Mutating a minibinder against an extradiol dioxygenase subunit

The target was the extradiol ring-cleavage dioxygenase class III enzyme subunit B domain-containing protein from Alphaproteobacteria.

Target sequence: MSGNGAAPRATGIVGGVCMAHAPQFFTLPDTEDRKTVARVKRLARANGKRLKALKPDIYVTISNDHANQFALHCVPPFAVHRGGVGRGTFAGRKFEFPIASDASTALIRYLYEENFDVSFTSTAEVEYSLGIPLDFLGIDGPILPLFVNAYVPPQPRMERCYQLGMAIDRGLKAMGLRAVVIASGGLSHFPGTDRYAHPDLEFDKRLMGEIGAGNLRWLLSLDEKTLDDTGNIELRCWGVAAGMLGERKPDMASLDPSWHHDYATVAWWSQQKAAAFAPHYPPIAPDRLELTVALHRLANDAEERVRFLADRKTYAQALEMTEKERKALVALNDKQMVALGVHPFLPFMARLQIEREQKKKA

Starting binder, 72 residues: MDVSKMTPEEIEELLEDLFDSDLSKKEKMLILQRMQRELIYSHNVEGYDVFKEGLKEYSEEHGEELEADVIF

Backbone model:
């Protein structure tokens, strides 16, 4: 007799992996560190086995494009693929993956209801950014591909990527689907620049420490300048996955540097109830918009900082906010502003930049 | 090298000069990666179309190794 007390079938994101998609994984040029690539492939094979054992209904794949399908003629910030079969070719290898077209279409509709105006395409092209991870993992689909514009400025901010991830997990739960997320890209690399041979290993070690501890919200601290300066523009794909996974500690994390690119692999397969405690990252409440905008200006605009420092009270009085908010802004009271509903990153960065501005004038 | 302002014809000529040069494969790869980045960041749409076509043609003539190394 089967047991009647079996736990309800878990839905939404039940596991995942973040991994690099370097074209050198397939081409293996003489300049590449073949031992490191072999290790990355072994880790991917092991993780693919663990993820398939979760018996997901679909694999949600998060990848950028290298200006191939979404070239300079039209670059959506986010696009869902809903074709029936995804096809592509790279380095003499052919890709063919079934697309969960009904699930993709239902997800688009759900996201529209959540005020995420994602683009979509019915021509499902599988670029190497998607094909290489799927090949290394040994995963055959069906897939639900999401494109993220990481490559063509202007790109979506990390905050938006994370919020979209949360919405996708909610949508999968609403559809009653079990899914594994595969986030492609990163870590540090600098193609086409004088820094090509100098990935930012120290930044990537810090990032891997935060992710390894389960602090996926740390990705929200990364602004566009940081992503550019550290060669981590593709980390936007990991941001979407982080929104889906929440504050889950990974079951494995590995940083495997090559001379031109820091390869990283992170995976989640153990079942954790901590996802129910993952922070929800809601849209800004309308009555907090002015404080949020002011903090963003102070963090990013030197003329605003100079105006603020010249007369904090007059600066704050020109803003349409509560007296409690004005007092917190004038004092640069991080804890009070967070308690009033702003994201902790904004007051932290504003205070940091204000303090730096004050030192210039000392 | 300011590819952001080059016409499609100028980019085609630059690629031909590069492919015919005595530069090493690594040096060609680094130059192509910079061209790609500059065309994308400058939003030189027609220049980028020609760049991608030129890479594809070169790879077909000489095998596929160089194109596969450039695409990031």
């Amino acid at each position: 007799m089967s047991g009647n007390g079996a736990a309800p079938r878990a839905t939404g994101i039940v596991g995942g992996v973040c991994m690099a998609h370097a074209p050198q994984f397939f081409t293996l040029p003489d300049t590449e560190d073949r031992k490191t690539v072999a290790r990355v492939k072994r880790l991917a094979r092991a993780n693919g086995k663990r993820l398939k054992a979760l018996k997901p209904d679909i694999y949600v794949t998060i990848s950028n494009d290298h200006a191939n399908q979404f070239a300079l003629h039209c670059v959506p910030p986010f696009a869902v693929h809903r074709g029936g079969v995804g096809r592509g070719t790279f380095a003499g290898r052919k890709f063919e993956f079934p697309i969960a077209s009904d699930a993709s279409t239902a997800l688009i509709r759900y996201l529209y209801e959540e005020n995420f105006d994602v683009s979509f395409t019915s021509t499902a092209e599988v670029e190497y950014s998607l094909g290489i991870p799927l090949d290394f993992l040994g995963i055959d689909g069906p897939i639900l591909p999401l494109f993220v514009n990481a490559y063509v400025p202007p790109q979506p901010r990390m905050e938006r990527c994370y919020q979209l991830g949360m919405a996708i997990d909610r949508g999968l739960k609403a559809m009653g689907l079990r899914a594994v997320v595969i986030a492609s890209g990163g870590l540090s690399h600098f193609p086409g620049t004088d820094r090509y041979a100098h990935p930012d290993l120290e930044f990537d070690k810090r990032l891997m420490g935060e992710i390894g501890a389960g602090n996926l919200r740390w990705l929200l601290s990364l602004d566009e300048k940081t992503l550019d300066d550290t060669g981590n523009i593709e980390l936007r794909c990991w941001g979407v996955a982080a929104g889906m996974l929440g504050e889950r500690k990974p079951d494995m994390a590995s940083l495997d540097p090559s001379w031109h690119h820091d390869y990283a692999t992170v995976a989640w397969w153990s079942q954790q109830k901590a996802a129910a405690f993952a922070p929800h990252y809601p849209p800004i409440a309308p009555d907090r918009l002015e404080l949020t905008v002011a903090l963003h200006r102070l963090a990013n605009d030197a003329e605003e900082r100079v105006r603020f420092l010249a007369d904090r009270k007059t600066y704050a009085q020109a803003l349409e906010m509560t007296e409690k908010e004005r007092k917190a802004l004038v004092a640069l009271n991080d804890k009070q502003m967070v308690a009033l509903g702003v994201h902790p990153f904004l007051p932290f960065m504003a205070r940091l930049q204000i303090e730096r501005e004050q030192k210039k004038k000392a | 090298m300011d590819v952001s302002k080059m016409t499609p014809e100028e980019i085609e000529e630059l690629l031909e000069d590069l492919f015919d040069s005595d530069l090493s494969k690594k040096e060609k790869m680094l130059i192509l990666q910079r061209m790609q980045r500059e065309l994308i960041y400058s939003h030189n749409v027609e220049g980028y179309d020609v760049f991608k076509e030129g890479l594809k043609e070169y790879s077909e003539e000489h095998g596929e190794e160089l194109e596969a190394d450039v695409i990031f």

None of these binders was made or assayed, so every structure and binding effect described here is a prediction.

1. On this prediction, F72I would make binding no different. The binder's C-terminal F72 had lain against target Y151 and P191, with backbone hydrogen bonds to target H66 and Y128. Isoleucine kept only the P191 contact but added target P23 and H189, so the new packing may have offset what was lost. The starting design remained the incumbent.

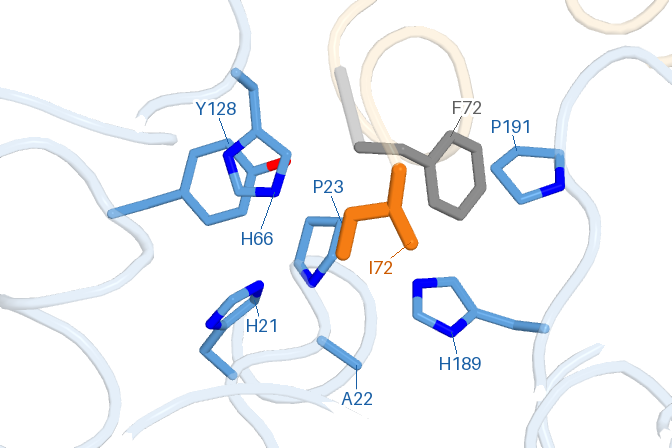
F72I is shown near target P23, H189 and P191, with the old side chain gray, the new one orange and target residues blue. The close-ups each come from a single predicted structure, whose polar contacts are dashed; a bond that most other predictions lack is treated as absent in the text.

2. The Y41W/V45H/F72L variant was predicted to bind the target less avidly than the incumbent. W41, in helix 2, stayed against target P153 and added a hydrogen bond to the target Y151 backbone, while H45, in helix 3, added one to target H73. L72 kept the terminal packing but lost its backbone hydrogen bonds. Binder I40 and H43 also parted from target L72, H43 bonding to the target P153 backbone instead. Poorer coverage of that leucine may have outweighed the polar gains, and the mutations were discarded.

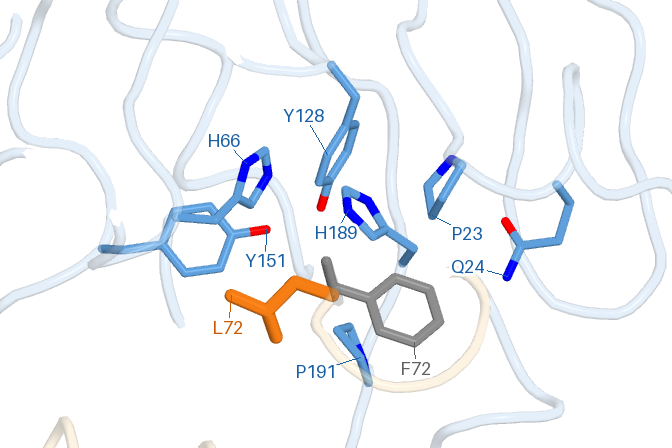
F72L is shown with target Y151, P191 and neighboring residues.

3. With Q36K/D69E, the binder was expected to bind the target better. In helix 2, Q36 had only grazed target H66, whereas the longer lysine donated a hydrogen bond to its backbone and lay along target Y151. In helix 4, E69 exchanged the aspartate's hydrogen bond to target T27 for contact with target P29. Binder Q33 and R34 also gained hydrogen bonds to the target G192 backbone. Extra reach plausibly helped, though neither mutation was tried alone. This design became the incumbent.

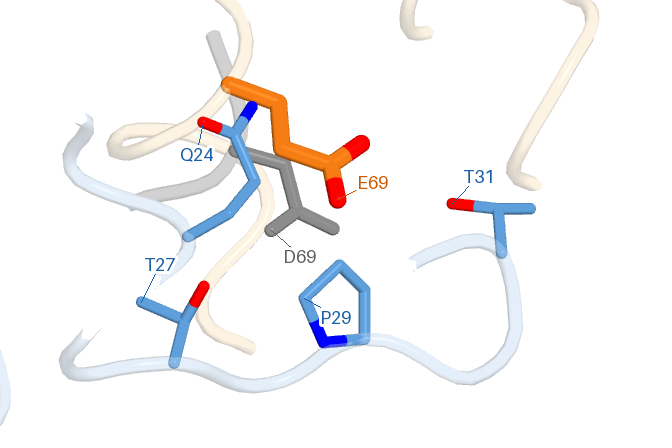
D69E is shown with target Q24, T27, P29 and T31.

4. By this prediction, Y41W/Y48V/A68E would make binding much weaker. Y48, in helix 3, had covered target A67 and L72 and hydrogen-bonded to the backbone of the former; the short valine reached only the leucine. W41 and E68 gained hydrogen bonds to the backbones of target Y151 and A91, respectively, but binder I40 again left target L72. Thinner packing over this nonpolar patch was a plausible cost, although any of the mutations could have contributed. None was kept.

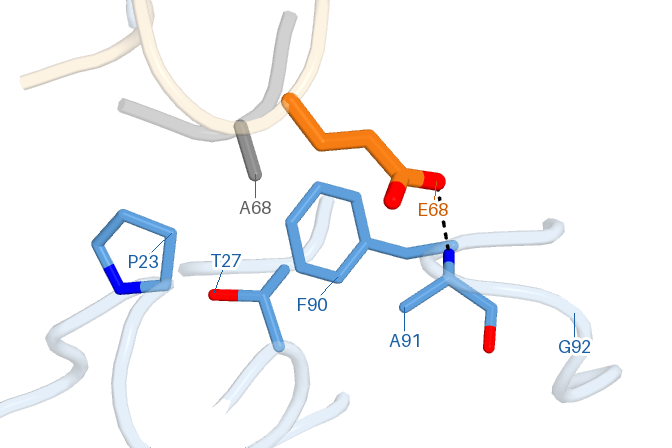
A68E is shown with target T27, F90, A91 and G92.

5. The R34Q/E69D variant was likely, in the model, to bind less avidly than the incumbent. R34, in helix 2, had formed a salt bridge with target D194 and a hydrogen bond to the target G192 backbone; neutral glutamine merely brushed that glycine. The shorter D69 lost target P29 and found no stable partner. Both positions thus withdrew from the target, leaving their shares of the loss unresolved, and the incumbent stood.

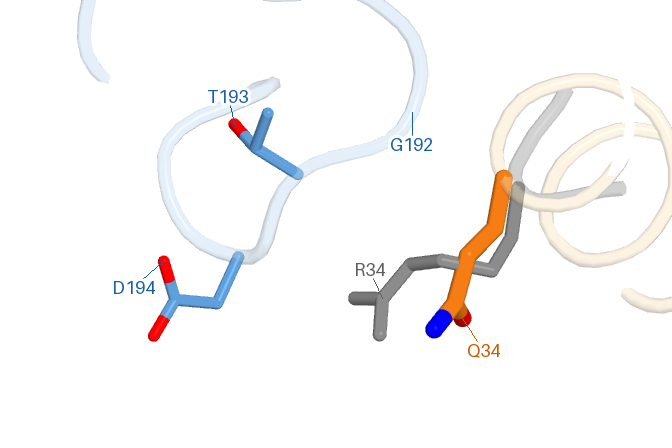
R34Q is shown with target G192, T193 and D194.

6. If R34K/K36E/H43L were made, the binder was predicted to bind far worse. The complex could not be modelled with confidence, so the new contacts were unknown. Previously, R34 had paired with target D194, K36 had bonded to the target H66 backbone, and the loop residue H43 had skimmed target L72. Glutamate cannot donate a hydrogen bond as lysine does, which made the charge reversal at position 36 a suspect, though an unproven one. The design was dropped.

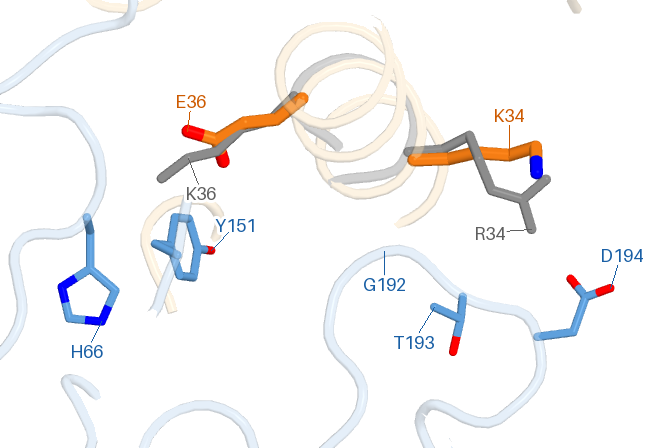
R34K and K36E are shown with target H66, Y151, G192, T193 and D194.

7. The calculation indicated that R37H would make binding weaker. Both arginine and histidine at this helix 2 position rested against target G192 and T193, so the contacts did not explain the difference. Arginine's length or positive charge may have suited a loop that also carries target D194. R37 was retained.

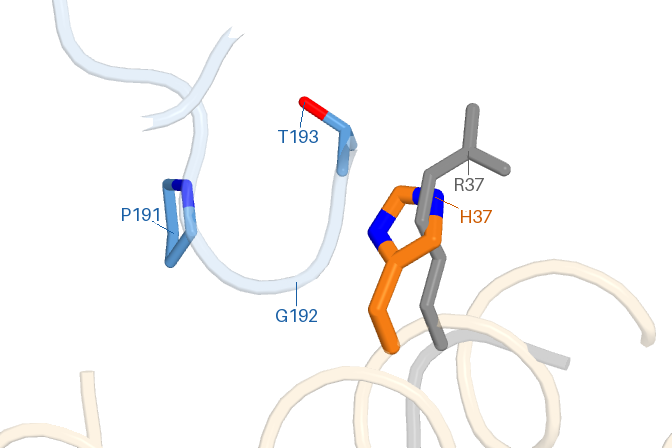
R37H is shown with target P191, G192 and T193.

8. The I71F variant was expected to bind about as well as the incumbent. In the binder's tail, I71 had touched target F90 and Y128, and phenylalanine extended this to target P23. Meanwhile, binder Q33 and R34 lost their hydrogen bonds to target G192. A larger hydrophobic side chain brought no net benefit, and the incumbent was unchanged.

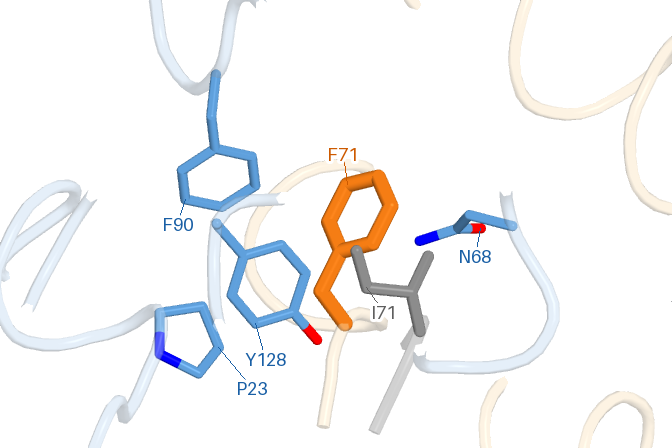
I71F is shown with target P23, N68, F90 and Y128.

9. Given I71G, the binder would, by the model, bind the target better. Glycine gave up the packing against target F90 and Y128 and made a backbone hydrogen bond to target N68. Nearby, binder E69 gained hydrogen bonds to target Q24 and T27, although Q33 and R34 lost theirs to target G192. Because glycine permits backbone angles that isoleucine and phenylalanine disfavor, it may have let the tail and the end of helix 4 settle more comfortably. This design became the incumbent.

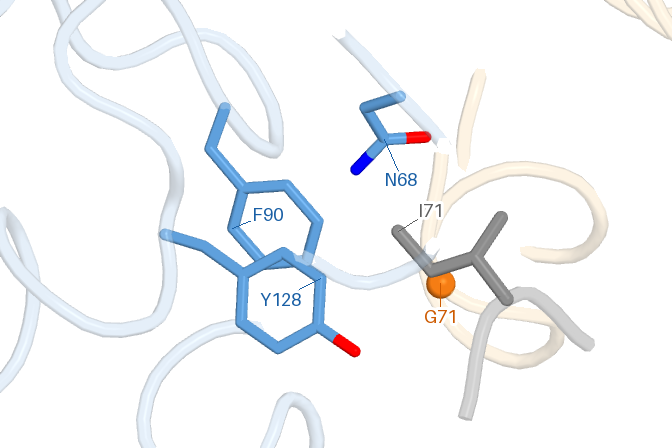
I71G is shown with target N68, F90 and Y128.

10. On this prediction, A68E would weaken binding. Like alanine, the glutamate in helix 4 touched target F90, and it added a hydrogen bond to the target A91 backbone. Binder F72 gained contacts too. However, binder E64 lost its hydrogen bond to the target G92 backbone, and binder M29 and Q33 left target Y196. The larger, charged side chain may have shifted the binder's seating, paying for local gains with losses elsewhere. Alanine was kept.

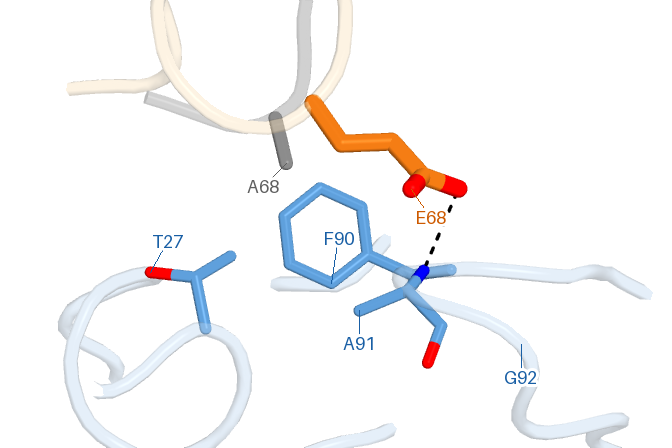
A68E is shown with target T27, F90, A91 and G92.

11. The E16R/E65N/F72I variant was predicted to bind far less avidly than the incumbent. Position 16, in helix 1, had no lasting target contact before or after. N65, in helix 4, came only faintly into contact with target A91 and G92, and position 72 remained loosely engaged. These small local changes did not explain so large a decline. Elsewhere, though, binder K36 lost its hydrogen bond to target H66, M29 left target Y196, and D49 no longer lay against target H73. The mutations were not carried forward.

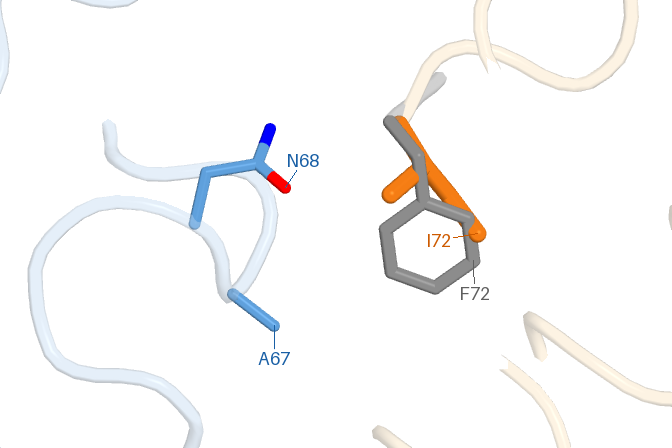
F72I is shown with target A67 and N68.

12. With V3A/K26H/E53A, the binder was expected to bind better. K26, in helix 2, had scarcely reached target W259, whereas histidine settled against both it and target T31. A flat imidazole ring can suit a tryptophan surface, and this was the most direct explanation, since positions 3 and 53 made no persistent target contact. Indirect effects from the alanines could not be excluded. Binder Q33 also regained its hydrogen bond to target G192, while G71 lost its bond to target N68. The design became the incumbent.

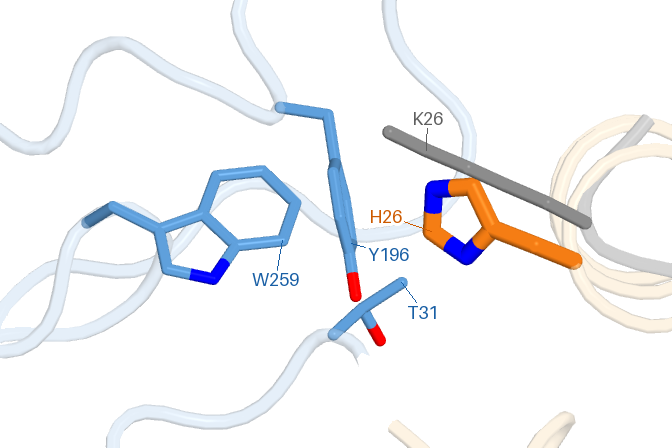
K26H is shown with target T31, Y196 and W259.

13. According to the model, Q33R/A68H/E69R would make binding much weaker. R33, in helix 2, abandoned target P191 and G192 for a hydrogen bond to target Y196. H68 touched target F90 but no longer A91, and R69 lost the glutamate's hydrogen bond to target T27 and its contact with target P29. As in design 10, enlarging position 68 coincided with loss of the bond between binder E64 and target G92. Crowding and charge reversal on helix 4 may both have mattered, and the incumbent stayed.

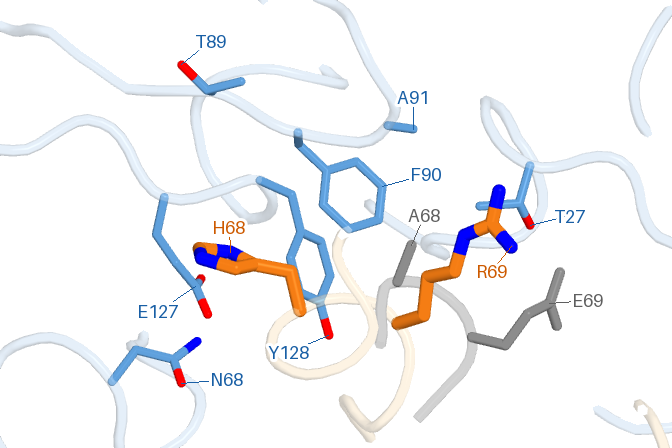
A68H and E69R are shown with target T27, F90, A91 and neighboring residues.

14. The R34K/H43Y/Y48F variant was likely, as computed, to bind more avidly than the incumbent. Y43 left the histidine's place beside target L72 to lie against target P153 and hydrogen-bond to its backbone. F48 gave up the tyrosine's hydrogen bond but spread over target A67, A71 and L72. Aromatic rings suit such proline and aliphatic surfaces, which may explain the gain. K34 stayed against target G192 without the salt bridge to target D194, showing that this pairing was dispensable here. All three mutations entered the new incumbent.

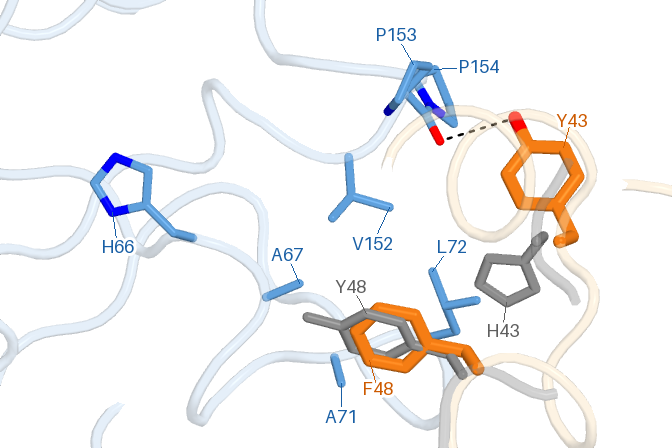
Y48F and H43Y are shown with target A67, A71, L72 and P153.

15. If E60K/A68E/F72I were made, the binder was predicted to bind worse. Position 60, in helix 3, stayed clear of the target, and position 72 made only glancing contacts with either side chain. E68 again bonded to the target A91 backbone, while binder E64 lost its bond to target G92 and E69 its bond to target Q24. The resemblance to design 10 suggested that A68E contributed. The incumbent was retained.

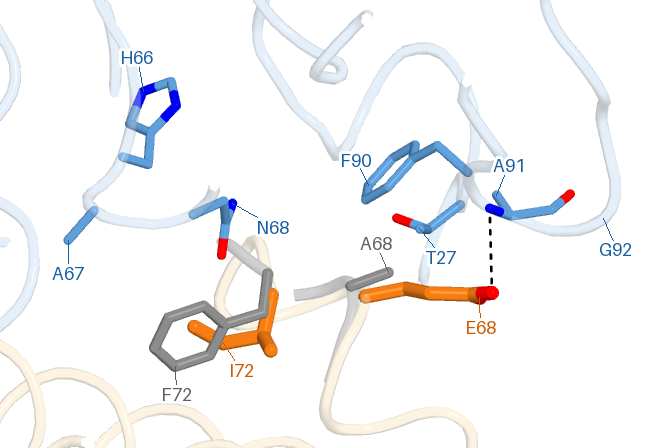
A68E and F72I are shown with target N68, F90, A91 and G92.

Design 14 was the best overall, combining V3A/K26H/R34K/Q36K/H43Y/Y48F/E53A/D69E/I71G. It had a confidently modelled interface and was predicted to bind far better than the starting design.

Final binder: MDASKMTPEEIEELLEDLFDSDLSKHEKMLILQKMKRELIYSYNVEGFDVFKAGLKEYSEEHGEELEAEVGF

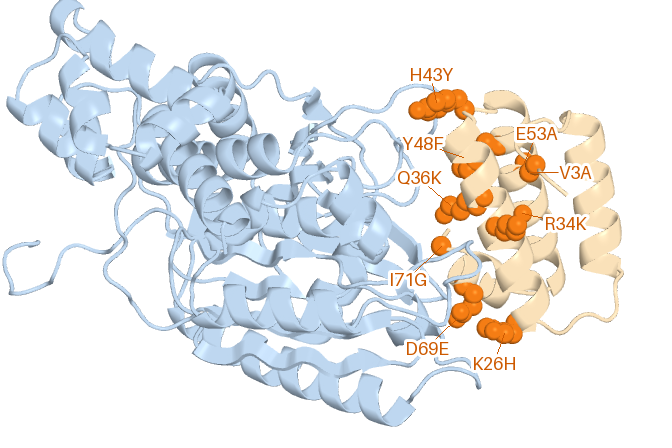
The final complex is shown with the target pale blue, the binder pale orange and side chains that differ from the start as orange spheres.

Against this target, the predictions favored nonpolar coverage of target A67, A71, L72 and P153, supplied by binder I40, Y41, Y43, V45 and F48, with D49 hydrogen-bonding to target H73. Along helix 2, the preferred design placed H26 against target W259, M29 and L30 against target Y196, Q33, K34 and R37 along the target loop from P191 to T193, and a lysine donor at 36 for the target H66 backbone. At the binder's C-terminal end, it used E64 to bond to target G92, a small alanine at 68 beside target F90, glutamate at 69 for target Q24 and T27, and flexible glycine at 71. Only the preferences at 37, 68 and 71 rested on single mutations.

The predictions argued against histidine at 37 and glutamate at 68 and, less certainly because they came in combinations, against tryptophan at 41, a small side chain at 48, histidine at 68 and charge reversal at 36 or 69. An added hydrogen bond was not enough to improve predicted binding when established contacts elsewhere gave way.